# Nanobody mutations against a peptidase C39-like protein

The target was a peptidase C39-like domain-containing protein from Candidatus Egerieicola.

Target sequence: MQEIRLPYFSIEGCFGGSQSWMLDPQMRLGGCAALTACDLCIYLSLQKGYSSLFPFAGEPLTKQVYRKFSGIMKPYLHPRITGVDTLKLFLDGFRQYLAAIPHPLLRLSPLYGDRPVEEAEQGIAERLQDGFPLPCLVLNHKDKAFSDFVWHWFLILGCREKKGRFQVLAATYGEGVWLDFARLWDTGFARKGGLILAEGCRE

Starting nanobody, numbered sequentially along the chain: EVQLQASGGGLVQAGGSLRLSCAASRSIDGDIVSGWYRQAPGKQRELVASINIKGLTEYPDSVKGRFAISRDNAENTVYLQMNSLKPEDTAVYYCNTIDAEKEEFWGQGTQVTVSS

This is the structural model for those sequences.
């Protein structure tokens, strides 16, 4: 398949934003869901014209602006001791954010982590082809190669096939990382995360 | 089966410090939340500190700034550093951990007595 790589934003030389920039210790340690929602909103504002999603769209994109936006998102997807550990918690919180701003043009649906990997790969390729990154939740994982993604939300913004393996480009902590998706999806635990599928509404 | 052994309690004068330890019989590296609770006679058990797999901590206002929870995955141990102790902190202290499947495991209590 052809490689898909969305034209992701940079903030002060980093690939997207970084949770490490948060001055609030709660957000620095537990803010990944809120920040993934921020990243999605920023991307869609800059690249798809959904400017109402990002209240600072007319300003230079700096670490300070990113922190300000994170403060707006925090009440909807706040850090908590068990994390935003279900797709429902993310959807409920992010939908409240969308309802509080004018003209939200997004429809959101879950793709749960217990679905066949081929279904998830197809959903990723389709959303990326339409220009939509995907929030992804990973809970626990049997493979220590993915330890940096345990109990973590991040944004998928690319996909490719390399030597017969489907790979995704994950954005987290100011870096982009290509991951073997079948290995990522096969967590080895009964409790699973999944994907958030975002699409534009007609109108 | 997970066994948790709480220790480090004792008698201490007001203003003093104690460090509680909660040693697990297996790796806690994958546990999502570990915590310390206390129960005084005639009262309900209350949370005094929790720490999650990402290092996020929570404390009630009654102990915030005085108590600090930490987790040493290499030693399979969760600690509670208690400073500036008050007679009101007198209680039996219990530790727990919650695994990736949300199963809870509890230790037996250790008595903390703070004299004035």
């Amino acid at each position: 398949m052809q490689e898909i790589r969305l034209p992701y934003f940079s903030i002060e030389g980093c690939f997207g934003g970084s949770q490490s920039w948060m001055l609030d210790p709660q957000m620095r340690l537990g803010g990944c869901a809120a920040l993934t929602a921020c990243d999605l909103c920023i991307y869609l504002s800059l690249q798809k014209g959904y400017s109402s999603l990002f209240p600072f769209a007319g300003e230079p994109l700096t670490k300070q602006v990113y922190r300000k936006f994170s403060g707006i998102m925090k009440p909807y997807l706040h850090p908590r001791i068990t994390g935003v550990d279900t797709l429902k918690l993310f959807l409920d919180g992010f939908r409240q954010y969308l309802a509080a701003i004018p003209h939200p043009l997004l429809r959101l649906s879950p793709l749960y982590g217990d679905r066949p990997v081929e279904e998830a790969e197809q959903g990723i390729a389709e959303r990326l082809q339409d220009g939509f990154p995907l929030p992804c939740l990973v809970l626990n994982h049997k493979d220590k190669a993915f330890s940096d993604f345990v109990w973590h939300w991040f944004l998928i913004l690319g996909c490719r096939e390399k030597k017969g393996r489907f790979q995704v480009l994950a954005a987290t902590y100011g870096e982009g990382v290509w991951l073997d998706f079948a290995r990522l999806w096969d967590t080895g635990f009964a409790r699973k995360g999944g994907l958030i599928l975002a699409e534009g509404c007609r109108e | 089966e997970v066994q948790l052994q709480a220790s480090g309690g004792g008698l201490v004068q007001a203003g003093g410090s104690l460090r509680l330890s909660c040693a697990a019989s297996r790796s806690i590296d994958g546990d999502i939340v570990s915590g310390w609770y206390r129960q005084a006679p005639g009262k309900q058990r209350e949370l005094v500190a929790s720490i999650n797999i990402k290092g996020l901590t929570e404390y009630p206002d009654s102990v915030k700034g005085r108590f600090a929870i930490s987790r040493d995955n290499a030693e399979n141990t969760v600690y509670l550093q208690m400073n500036s102790l008050k007679p009101e902190d007198t209680a039996v202290y219990y530790c727990n951990t919650i695994d990736a499947e949300k199963e809870e495991f509890w230790g037996q209590g250790t008595q903390v007595t703070v004299s004035s």

All structures and binding effects described here were computed rather than measured.

## Round 1: L56->S

L56->S in CDR2 made the nanobody a far poorer predicted binder. The leucine had rested against target Q26 and R80, whereas the serine variant could not be placed reliably. Serine was probably too small and polar to cover that surface. The starting design remained the running best.

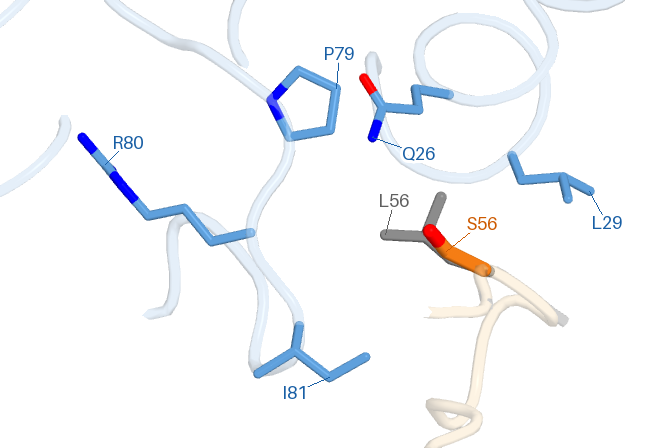
L56->S near target Q26, R80 and I81, with the old side chain gray, the new one orange and target residues blue. Dashes in these pictures mark polar contacts in a single prediction; the text follows the consensus of the predictions, so the two can differ.

## Round 2: L56->Y and E58->D

With L56->Y and E58->D in CDR2, the design scored below the running best. Tyrosine kept leucine's contacts and also reached target P79 and I81, while the shorter aspartate only grazed I81. Either an ill-fitting ring or the loosened packing at position 58 could have been responsible.

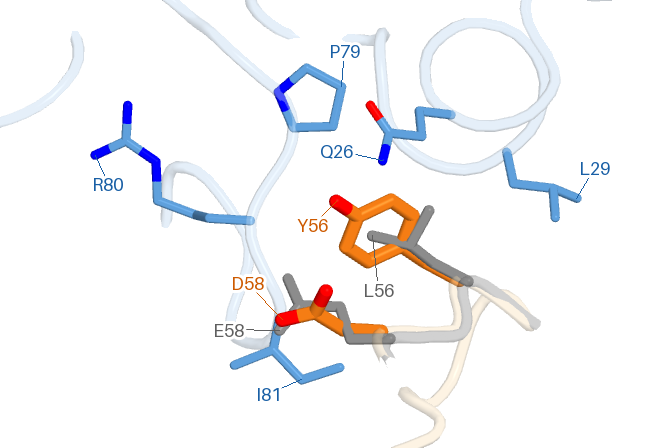
L56->Y and E58->D beside target Q26, P79, R80 and I81.

## Round 3: K54->I

The modelled interface deteriorated sharply with K54->I in CDR2. Lysine had formed a hydrogen bond to target H152, and with isoleucine no dependable binding arrangement emerged. The site appeared to need lysine's reach and terminal amine.

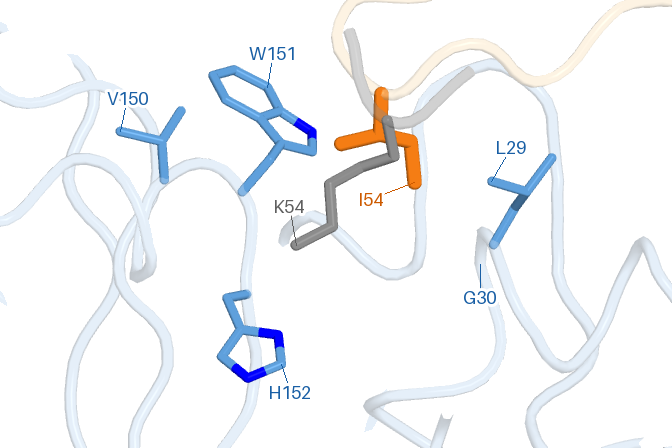
K54->I with target V150, W151 and H152.

## Round 4: K54->V and E101->D

Combining K54->V with the CDR3 mutation E101->D was expected to reduce affinity. Valine gave up the bond to target H152 and merely brushed L29 and W151. Aspartate had only marginal contact with target A190 and R191, where glutamate had lain against A190. Both side chains had become shorter, and their effects could not be separated.

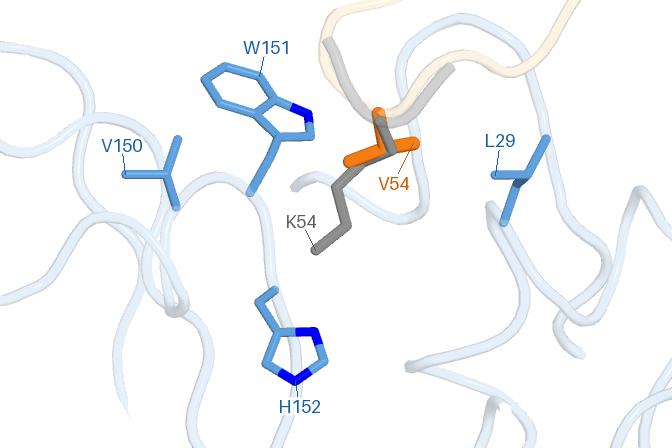
K54->V near target L29, W151 and H152.

## Round 5: K54->Y and E58->L

The pair K54->Y and E58->L was greatly inferior by the score. Lysine's bond to target H152 and glutamate's contact with I81 gave way to an uncertain placement of the nanobody. Losing lysine was a plausible cause, given round 3, although E58->L may have contributed.

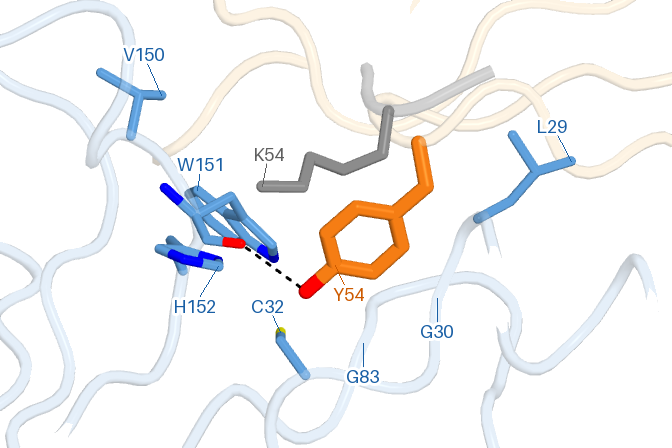
K54->Y among target L29, V150, W151 and H152.

## Round 6: D29->S and S34->M

The CDR1 mutations D29->S and S34->M left the score essentially unchanged. Aspartate had only skimmed target K144, and serine at position 29 found no lasting partner. Position 34 stayed clear of the target with either side chain. Neither mutation was retained.

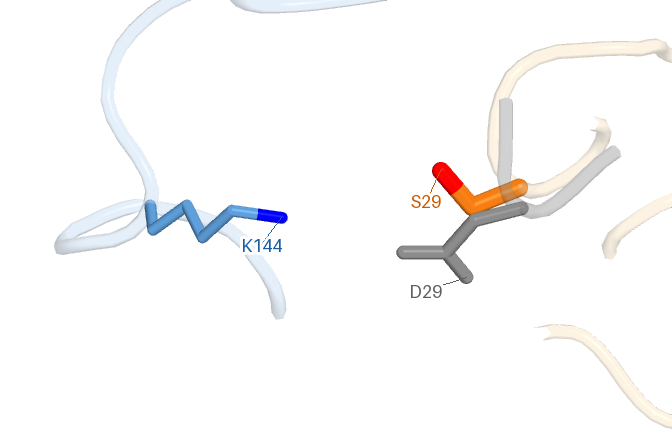
D29->S near target K144.

## Round 7: L56->F and K102->G

A poorer predicted binder resulted from L56->F with K102->G. Phenylalanine extended leucine's footprint to target L29, G30, P79 and I81. In CDR3, however, glycine removed lysine's salt bridge to target D85 and its packing against R191. That loss may have outweighed the added contact, or the ring itself may have fitted badly.

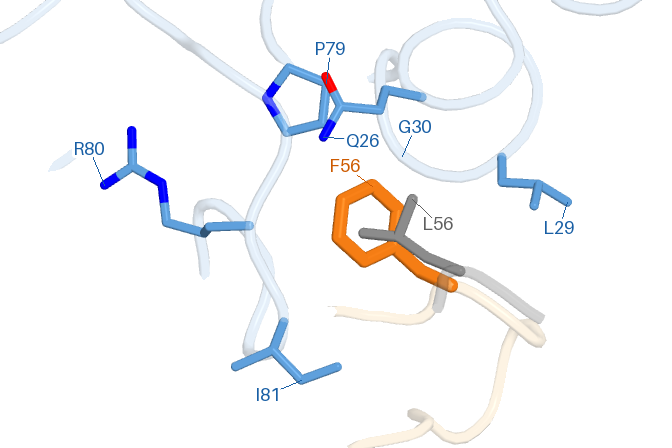
L56->F against target Q26, L29, G30, P79, R80 and I81.

## Round 8: S50->L and A100->Q

With S50->L in CDR2 and A100->Q in CDR3, the design scored about level with the running best. Leucine touched target I81, as serine had. Glutamine kept alanine's contacts with target N140 and F189, adding a hydrogen bond to N140 and contact with W151. Binder K102 meanwhile lost its packing against target R191, possibly offsetting any gain. The pair was set aside.

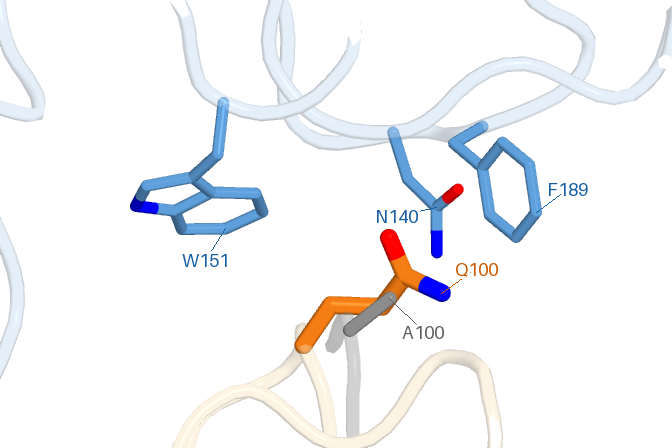
A100->Q beside target N140, W151 and F189.

## Round 9: G30->I and G55->V

The modelled interface deteriorated with G30->I in CDR1 and G55->V in CDR2. Position 30 went from grazing target N140 to bonding with it through a backbone hydrogen bond, and position 55 still just brushed target L29. These contacts did not explain the decline. Branched residues may have strained loops that relied on glycine's flexibility.

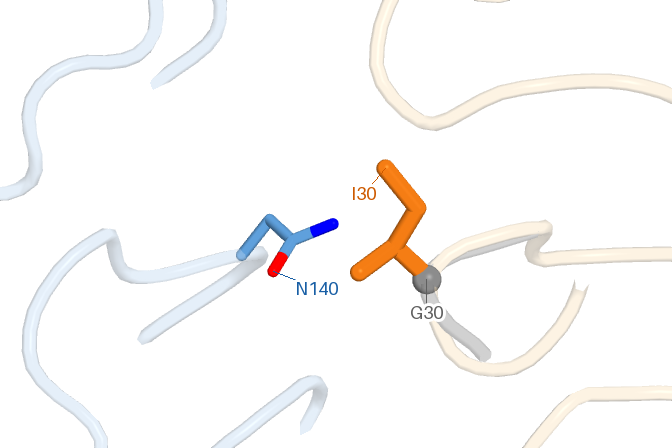
G30->I next to target N140.

## Round 10: A100->T

A100->T alone gave a better predicted binder and became the running best. Threonine lay against target N140 and F189, just as alanine had, so new partners did not account for the gain. Its slightly larger side chain may have filled the space more snugly while offering a hydroxyl near N140.

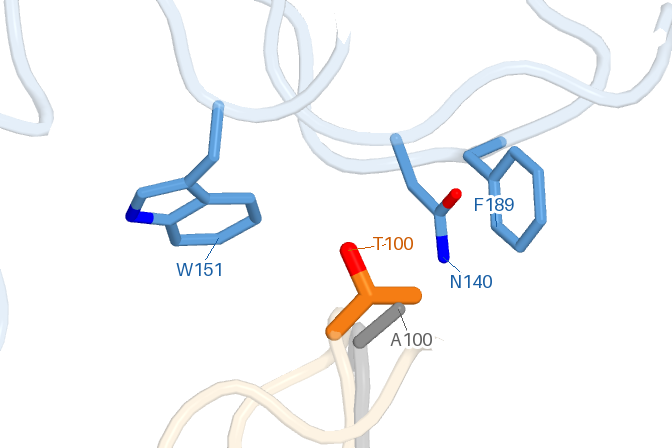
A100->T with target N140, W151 and F189.

## Round 11: I32->L and E58->I

Adding I32->L in CDR1 and E58->I made no appreciable difference to the score. Leucine kept the contact with target W151 and reached T82, while isoleucine replaced glutamate against I81, suggesting that position 58 did not need a charge. Binder T100 gained a hydrogen bond to target N140 and contact with W151 but left F189, and binder L56 traded target P79 for L29. The running best stood.

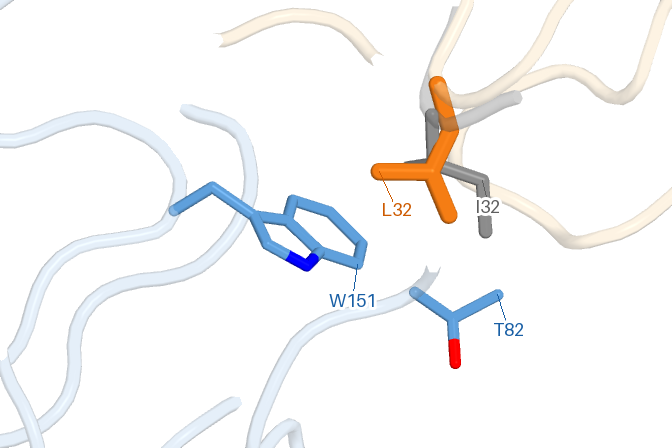
I32->L near target T82 and W151.

## Round 12: I32->V and E101->D

I32->V together with E101->D was superior by the score, and both were carried forward. The smaller valine still met target W151. Aspartate kept a hydrogen bond to the target R191 backbone but lost glutamate's interactions with F189 and A190. Binder T100 and the G30 backbone gained hydrogen bonds to target N140, while binder K102 lost its salt bridge to D85. The loops may have settled more favorably around N140, but neither mutation could be credited alone.

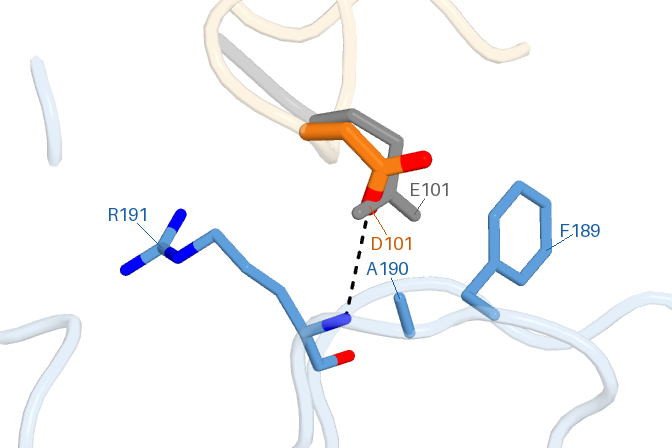
E101->D alongside target F189, A190 and R191.

## Round 13: N52->V and T100->F

The design bearing N52->V in CDR2 and T100->F scored far below the running best, and its position on the target became uncertain. Asparagine had hydrogen-bonded to the target I81 backbone, and threonine to N140 while nestling against W151 and F189. Neither new side chain could form such bonds, and phenylalanine may also have been too bulky.

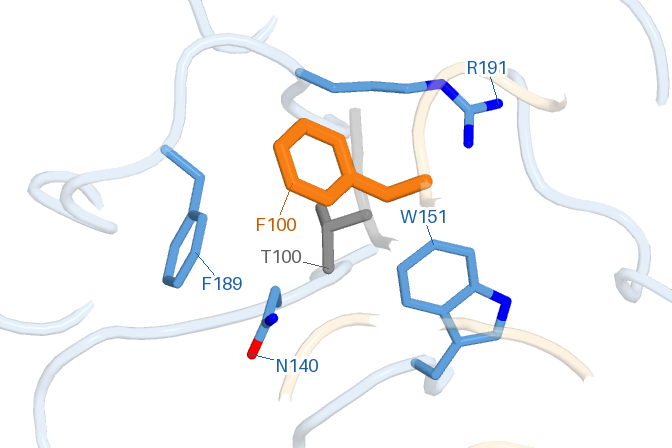
T100->F among target N140, W151, F189 and R191.

## Round 14: T100->A

The reversion T100->A was expected to reduce affinity. Alanine still touched target N140 and F189, but the hydrogen bond to N140, the W151 contact and a backbone hydrogen bond to R191 disappeared. This agreed with round 10, and threonine stayed.

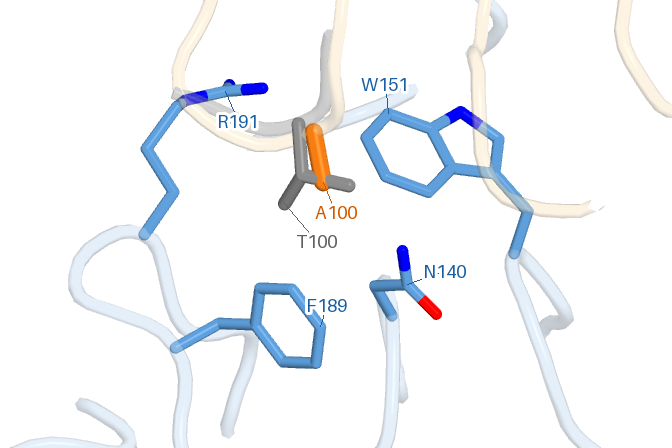
T100->A with target N140, W151, F189 and R191.

## Round 15: D29->E and D101->E

The modelled interface improved with D29->E and D101->E, giving a new running best. Position 29 had no persistent contact before or after. The longer glutamate at 101 lay along target F189, A190 and R191, adding a hydrogen bond to the A190 backbone, and binder K102 regained its salt bridge to D85. Binder G30, S50 and K54 lost interactions with target N140, I81 and V150, respectively. Position 101 seemed the likelier source of the gain, though it was not tested alone.

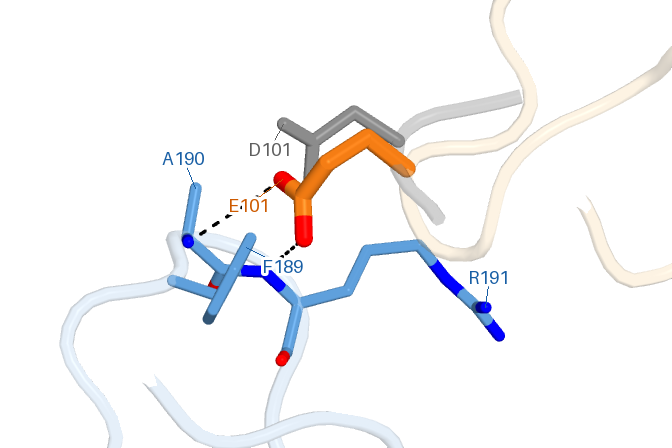
D101->E alongside target F189, A190 and R191.

## Round 16: I53->L and K102->R

I53->L in CDR2 with K102->R yielded a comparable predicted binder and was not kept. Leucine preserved the contact with target W151. Arginine stayed against the like-charged target R191 but lacked the salt bridge to D85. The interactions lost in round 15 returned, perhaps compensating, while binder K54 lost a bond to the target W151 backbone and E101 left F189.

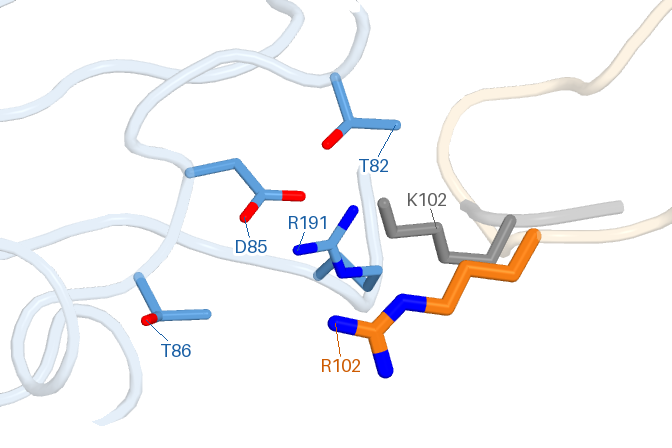
K102->R near target D85 and R191.

## The final design

The best design overall came from round 15 and differed from the start by D29->E, I32->V and A100->T. It was a far better predicted binder, with a confidently modelled interface.

Final sequence: EVQLQASGGGLVQAGGSLRLSCAASRSIEGDVVSGWYRQAPGKQRELVASINIKGLTEYPDSVKGRFAISRDNAENTVYLQMNSLKPEDTAVYYCNTIDTEKEEFWGQGTQVTVSS

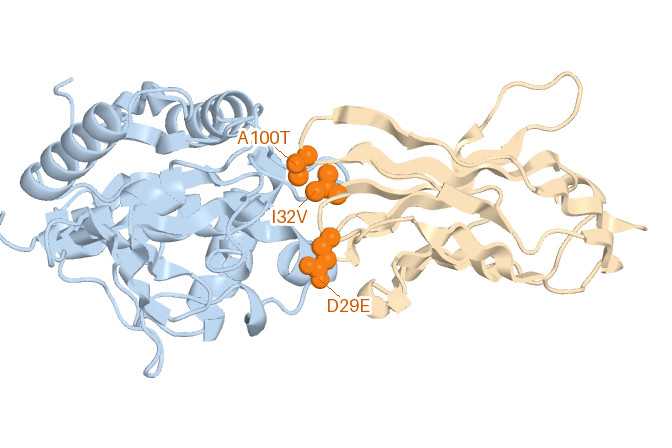
The final complex, with the target pale blue, the binder pale orange and side chains that differ from the start as orange spheres.

## What the target wants from a binder

The predictions favored nonpolar cover for target W151, from binder V32 and I53, and for target I81, from binder V33 and the side chain of E58. In CDR2 they favored N52 bonding to the target R80 and I81 backbone, a long hydrogen-bond donor in K54 near target W151 and H152, and the medium-sized hydrophobic L56 against target Q26, L29, P79 and R80.

In CDR3, the best-supported preference was threonine over alanine at position 100, a small polar side chain beside target N140. The best design also had E101 reaching the target A190 and R191 backbone, and K102 lying against R191 and pairing with D85, although that salt bridge appeared dispensable.

The predictions argued most clearly against serine at binder position 56 and isoleucine at 54. With less certainty, because the mutations came in pairs, they disfavored valine or tyrosine at 54, aromatic rings at 56 or 100, valine at 52, glycine at 102, and branched replacements for G30 and G55.